# Reshaping a nanobody against an IrrE N-terminal-like domain

Let us begin with a histidine. It sat in a strand of our target, an IrrE N-terminal-like domain-containing protein from the Parcubacteria group, among hydrophobic and acidic side chains, and its ring offered both hydrogen bonds and a flat face for packing.

The target sequence was: MEEINEKARIGASRNLARDLIKKCKIKEIPISLRVIITYLQSTHNLGVYSSVNFSDKLSGILVTIEDETGTKRRDEIHYNENHNWHRKRFSIAHEIGHLLFNTSCGESRFDLYNSKSPNETEANQFASELLMPLSFLKTDFKKGKINIKDLAWKYIVSEEAMGWKIASTNLLGKI

The starting binder, a 113-residue nanobody, was: QVQLQESGGGLVQAGGSLRLSCAASGNISSTRYMGWYRQAPGKEREFVAAIIKGVGTSYADSVKGRFTISRDNAKNTVYLQMNSLKPEDTAVYYCASGSLRYWGQGTQVTVSS

Predicted complex (target, then binder):
């Protein structure tokens, strides 16, 4: 029952990223996480903080706590300060995925140790679509801009992440 | 249910140091996240620092390089070492557990110029 619904949740994760980009009125690459965080802060009690002495095995964490009234939710994203730009951006986007799904479910507070869990897969798909929106990539491909190194530079993601995005969406076969 | 008890506040001159403590007791399984927040009169409570067991430590930009959070797991006690204190650090400092809505009673820190 639960695994049948996870394929639908992967599609929902990508659609949620697309909807967020639309609601933030983002029309340019690279995607600005500052704009997205500011938008989310209008409806969420959300803090985003860099962390030092972070475990090298972890990129980030979403912490959910009640505020001082005990009736409202506060969420905090903590990400590894020692990682490079591309990893920091992906870590923040990944935890925004958890924020949005946790808000609808309200149950998970820590998602640290299972990078292959269904929740981690959904958050990874959200982050990938948020940072590398398919519609923007299709536009670049139609203009002949298909070099992975150049696209990774433009989108501020790793070459590996861009390569996987292009392969998983079969963009080269659809030109 | 976890109980949190802060201590170590007081009056200090600008440039001075204080060390706050937060002792946790009761259901300590809920203390994986331990954080410090502060609230000045007429202002919203704001994040200061957090330590997350097995993960790392985080700081608000306004205190980075001056404050250090640490934890003694044997004592279930979290510390906030506050150096180079400024008048704007004057506030009531609260300790909080992340997965439950337990706050300490607060400890007053007053930094005089």

Every structure and binding outcome here was computed, and none was measured. Numbering runs sequentially along each chain, without an antibody scheme.

That histidine was target His78. The binder's CDR2 lay against it and the target's Ser51–Ile61 stretch, binder Tyr33 and Tyr37 hydrogen-bonded to target Glu76, and CDR3 reached target Glu66. This design was our first reference, meaning the best so far, on which each trial was built.

## Trial 1: Lys53Tyr + Ser99Trp

Lys53Tyr + Ser99Trp was predicted to bind worse. In CDR2, Lys53 had only grazed target Tyr113, while Ser99 in CDR3 had brushed target Thr64, Ile65, Arg109 and Phe110. The variant could not be placed reliably, so crowding by the new rings was only a guess.

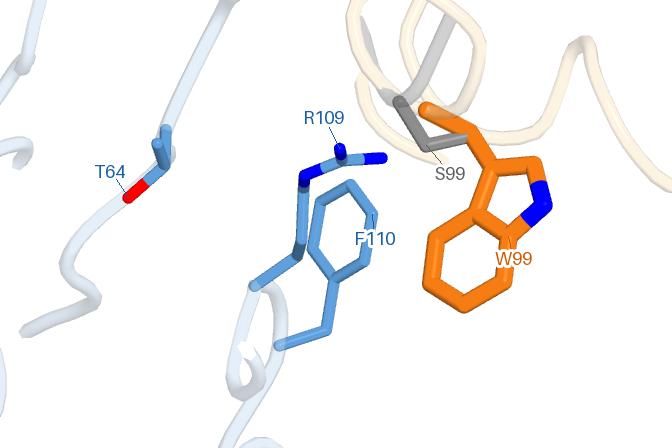
Ser99Trp near target Thr64, Arg109 and Phe110, with the old side chain gray, the new one orange and target residues blue. Each close-up shows one of several predicted models, with close polar atoms joined by dashes; the description keeps to bonds found in a majority of the models.

## Trial 2: Ser58Tyr + Ser99Leu

With Ser58Tyr + Ser99Leu, the modelled interface deteriorated sharply. Ser58 in CDR2 had hydrogen-bonded to target Ser51 and His78, and now no dependable pose emerged. Tyrosine was perhaps too large for that polar niche, though the CDR3 leucine may have contributed.

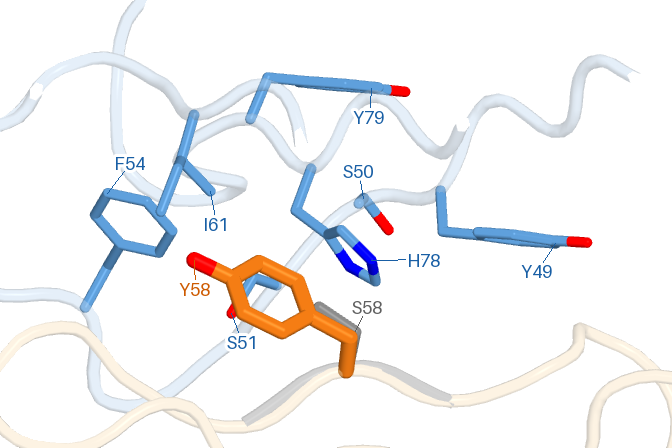
Ser58Tyr laid onto the reference pose, near target Ser51 and His78.

## Trial 3: Val55Thr + Arg101Asn

Val55Thr + Arg101Asn came out ahead in the prediction and became the reference. In CDR2, Val55 had rested against target Phe54, Leu58 and Ile61 and bonded through its backbone to target Ser55; the more polar threonine instead hydrogen-bonded to the backbone of target Asn53. In CDR3, a salt bridge with target Glu66 dwindled to a light touch.

Elsewhere, binder Tyr33 gained packing on target His78, and binder Ile52 on target Phe54, while binder Ser58 replaced Lys64 as a partner of target Ser50. These gains may have outweighed the losses.

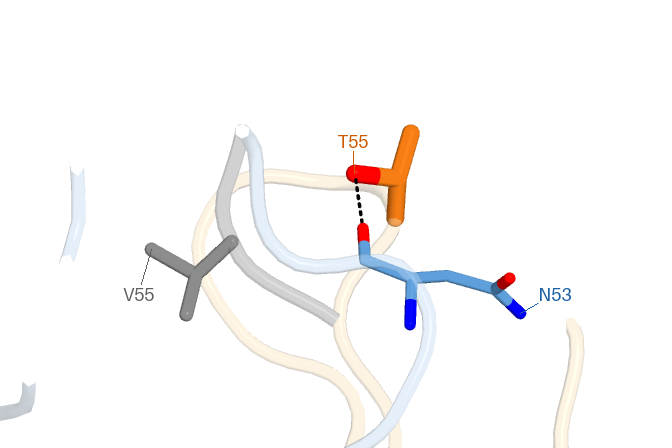
Val55Thr beside target Asn53, with the old binder laid onto the new pose.

## Trial 4: Thr55His + Gly56Asn

Thr55His + Gly56Asn scored far below the reference. Histidine lost threonine's bond to target Asn53. Asparagine, replacing a glycine that made little contact, packed against target Asn53 and Phe54 and added hydrogen bonds to the target backbone. The contacts alone did not explain so large a drop.

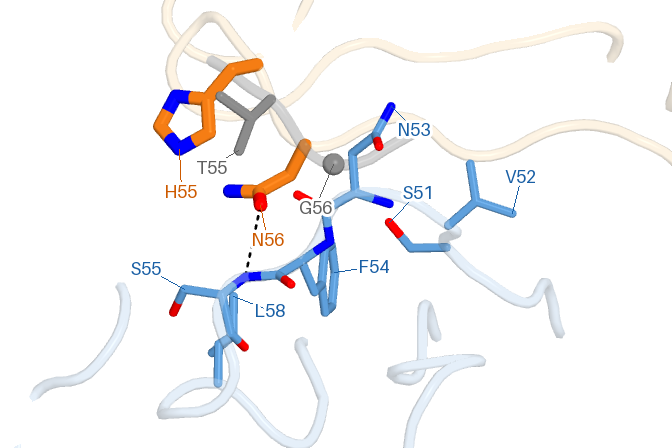
Thr55His + Gly56Asn alongside target Asn53, Phe54 and Ser55.

## Trial 5: Tyr33Met + Ser97Met

Tyr33Met + Ser97Met underperformed badly in silico. Tyr33 in CDR1 had lain against target Val63 and His78 while bonding to Glu76; Ser97 in CDR3 had lacked a steady partner. The variant found no convincing placement, possibly because methionine offered neither ring nor hydroxyl.

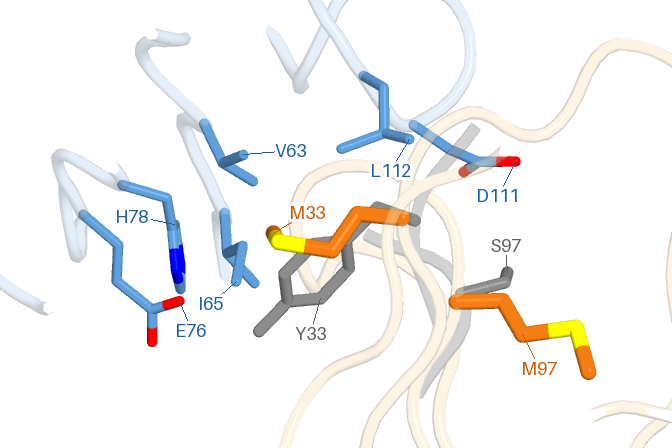
Tyr33Met + Ser97Met laid onto the reference pose, near target Val63, Glu76 and His78.

## Trial 6: Thr57Ala + Ser58Asn

Thr57Ala + Ser58Asn was predicted to bind far worse. Thr57 in CDR2 had paired backbone to backbone with target Val52, which alanine could in principle also do. That cast suspicion on disturbing serine's bonds to target Ser50, Ser51 and His78, but the pose was too uncertain to tell.

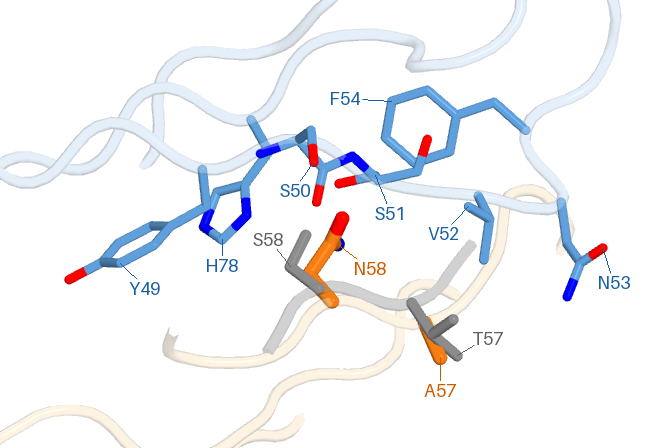
Thr57Ala + Ser58Asn laid onto the reference pose, near target Ser51, Val52 and His78.

## Trial 7: Gly98Ile + Asn101Phe

Gly98Ile + Asn101Phe came out far behind in the prediction. In CDR3, the glycine had skimmed target Thr64 and Ile65, and the asparagine target Glu66. No trustworthy arrangement remained, suggesting that bulky hydrophobic groups fitted poorly here.

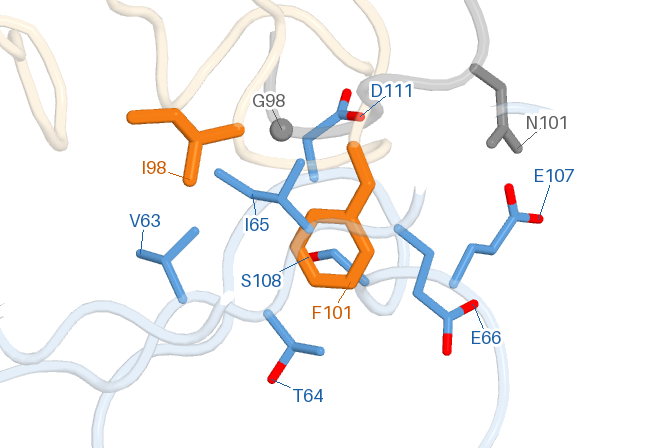
Gly98Ile + Asn101Phe laid onto the reference pose, near target Thr64, Ile65 and Glu66.

## Trial 8: Tyr33Ile + Gly56Tyr

After Tyr33Ile + Gly56Tyr, the modelled interface deteriorated severely. Isoleucine could not supply tyrosine's hydrogen bond to target Glu76, and a large ring replaced the glycine beside target Val52, Asn53 and Phe54. Either might explain why the pose went unresolved.

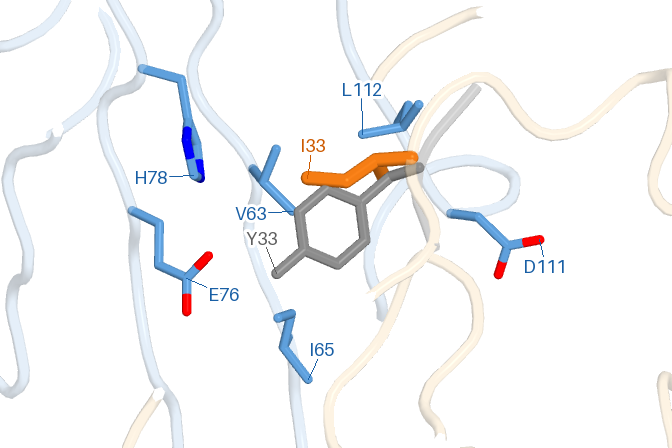
Tyr33Ile laid onto the reference pose, near target Val63, Glu76 and His78.

## Trial 9: Gly56Asp + Leu100Phe

Gly56Asp + Leu100Phe scored below the reference. Aspartate reached target Phe54, Ser55 and Leu58, but the binder shifted, and its Thr55 and Thr57 lost their bonds to the target backbone. Position 100 in CDR3 had no lasting contact either way. Perhaps CDR2 needed glycine's flexibility to stay aligned.

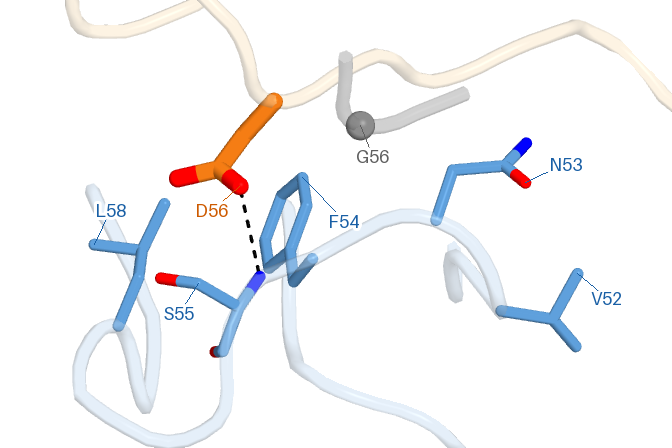
Gly56Asp near target Phe54, Ser55 and Leu58.

## Trial 10: Tyr33Asp + Ser58Ala

Tyr33Asp + Ser58Ala underperformed in silico. Both original residues had engaged target His78. The binder now adopted a different pose, with its Asp33 on target Trp85 and its Ala58 on target Trp153. Lost hydroxyls, and repulsion from target Glu76, plausibly disfavored the original site.

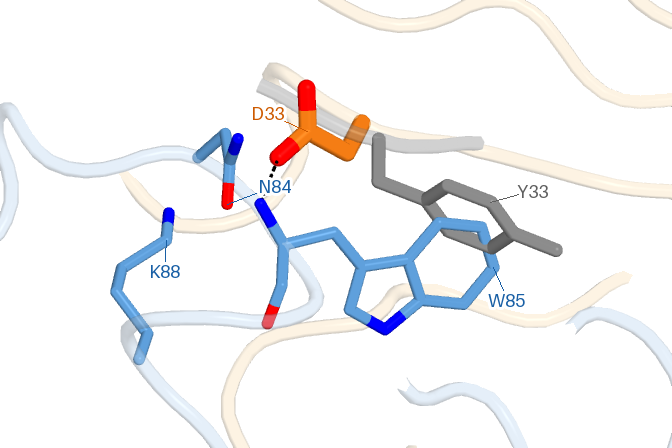
Tyr33Asp near target Asn84, Trp85 and Lys88, with the old binder laid onto the new pose.

## Trial 11: Arg32Leu + Lys53Phe

With Arg32Leu + Lys53Phe, the modelled interface improved, and both mutations entered the reference. In CDR1, leucine gave up arginine's contact with target Leu112. Lys53 had by then been resting on target Leu58; phenylalanine kept that contact and added target Ile61 and Phe110. Framework Arg45 also gained a salt bridge with target Glu68. Covering a hydrophobic patch seemed the likeliest benefit, although neither mutation was tried alone.

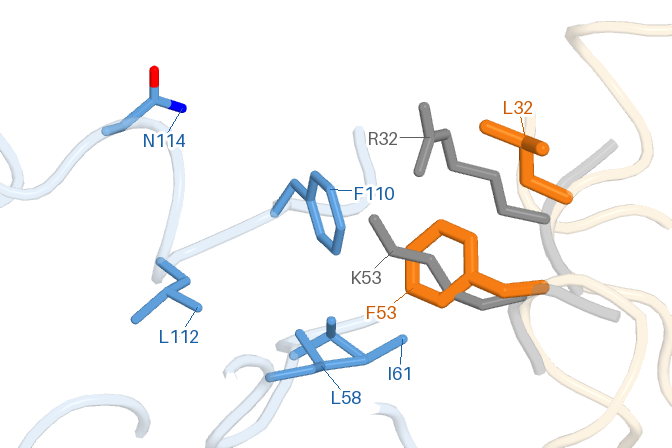
Arg32Leu + Lys53Phe near target Leu58, Ile61, Phe110 and Leu112.

## Trial 12: Ile52Asn + Thr57Tyr

Ile52Asn + Thr57Tyr came out far behind the new reference in the prediction. Ile52 in CDR2 had nestled against target Phe54, Ile61 and His78, and the variant had no credible pose. A polar amide probably suited that largely hydrophobic surface poorly, and tyrosine may have disturbed the pairing with target Val52.

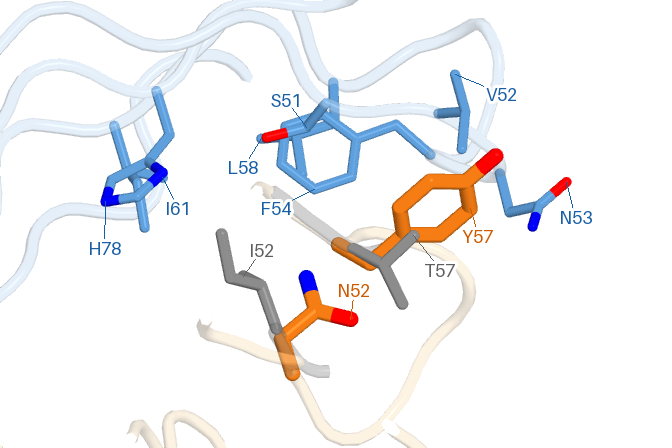
Ile52Asn + Thr57Tyr laid onto the reference pose, near target Val52, Phe54, Ile61 and His78.

## Trial 13: Ile52Val + Ser58Gly

Ile52Val + Ser58Gly was predicted to bind much worse. Valine shortened the side chain facing target Phe54 and Ile61, and glycine removed the hydroxyl serving target Ser51 and His78. With no reliable pose, the two effects could not be separated.

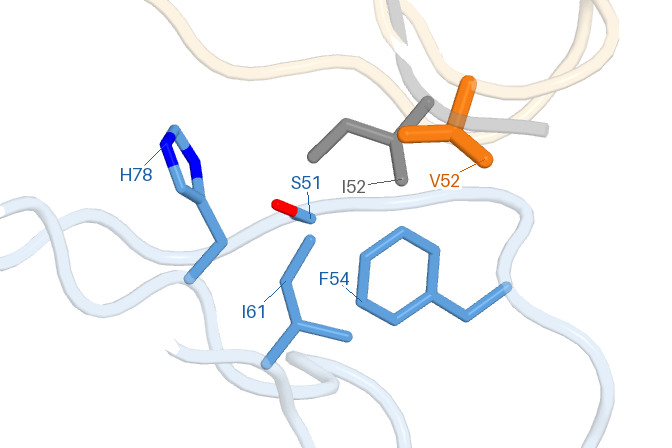
Ile52Val laid onto the reference pose, near target Phe54, Ile61 and His78.

## Trial 14: Tyr33Lys + Gly98Lys

Tyr33Lys + Gly98Lys scored far below the reference. Lysine might have paired with target Glu76, yet no clear placement emerged. Losing the ring against target Val63, Ile65 and His78 was one possible cause; another was added bulk at binder position 98, which had held no steady contact.

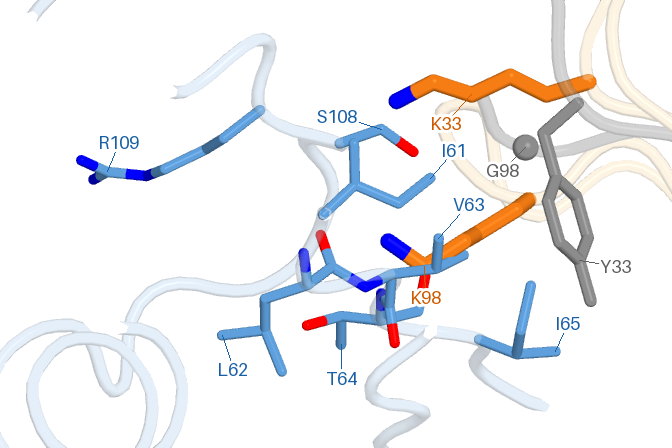
Tyr33Lys + Gly98Lys laid onto the reference pose, near target Val63, Thr64 and Ile65.

## Trial 15: Thr57Glu + Leu100Gly

Thr57Glu + Leu100Gly outperformed the reference in silico and was kept. Glutamate preserved the backbone pairing with target Val52, packed against that residue and hydrogen-bonded to target Asn53. Binder position 100 still had no steady partner, and framework Tyr37 lost packing on target Glu76. Glutamate's longer reach may have helped, as may a more flexible CDR3.

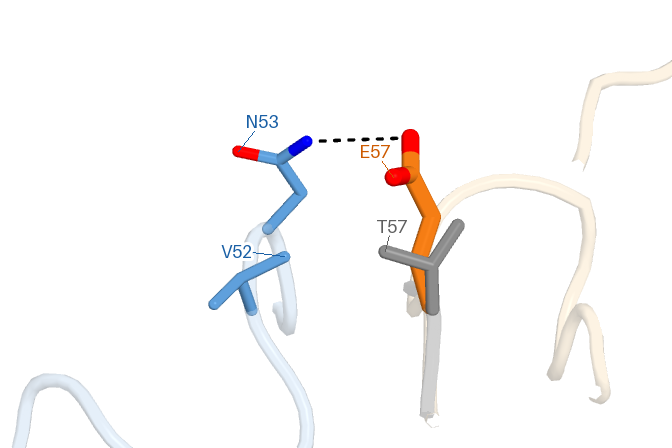
Thr57Glu beside target Val52 and Asn53.

## Arg32Leu + Lys53Phe + Val55Thr + Thr57Glu + Leu100Gly + Arg101Asn

These mutations together gave the best design. It was predicted to bind far better than the start, with moderate confidence in its modelled interface.

Its sequence was: QVQLQESGGGLVQAGGSLRLSCAASGNISSTLYMGWYRQAPGKEREFVAAIIFGTGESYADSVKGRFTISRDNAKNTVYLQMNSLKPEDTAVYYCASGSGNYWGQGTQVTVSS

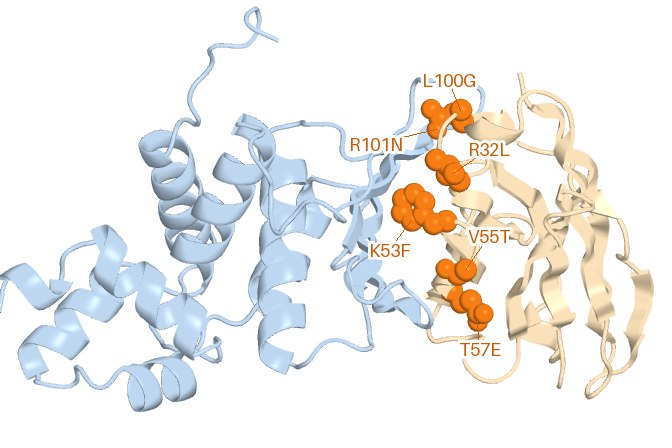
The final complex, with the target pale blue, the binder pale orange and side chains differing from the start as orange spheres.

So what did this target want? The predictions favored a binder that surrounded target His78 with tyrosine at 33, isoleucine at 52 and a small hydroxyl at 58. They also favored phenylalanine at 53 against target Leu58 and Ile61, and polar threonine and glutamate at 55 and 57 facing target Asn53, with glycine between them and the backbone paired to target Val52.

The framework shared the modelled interface: binder Tyr37 and Phe47 met target Glu76, and binder Arg45 and Trp103 met target Glu68. From CDR3, Asn101 bonded to the backbone of target Glu66.

The predictions disfavored every variant that replaced binder Tyr33, Ile52, Gly56 or Ser58, or enlarged positions 97 to 99. Because mutations always came in pairs, each of these preferences remained an inference.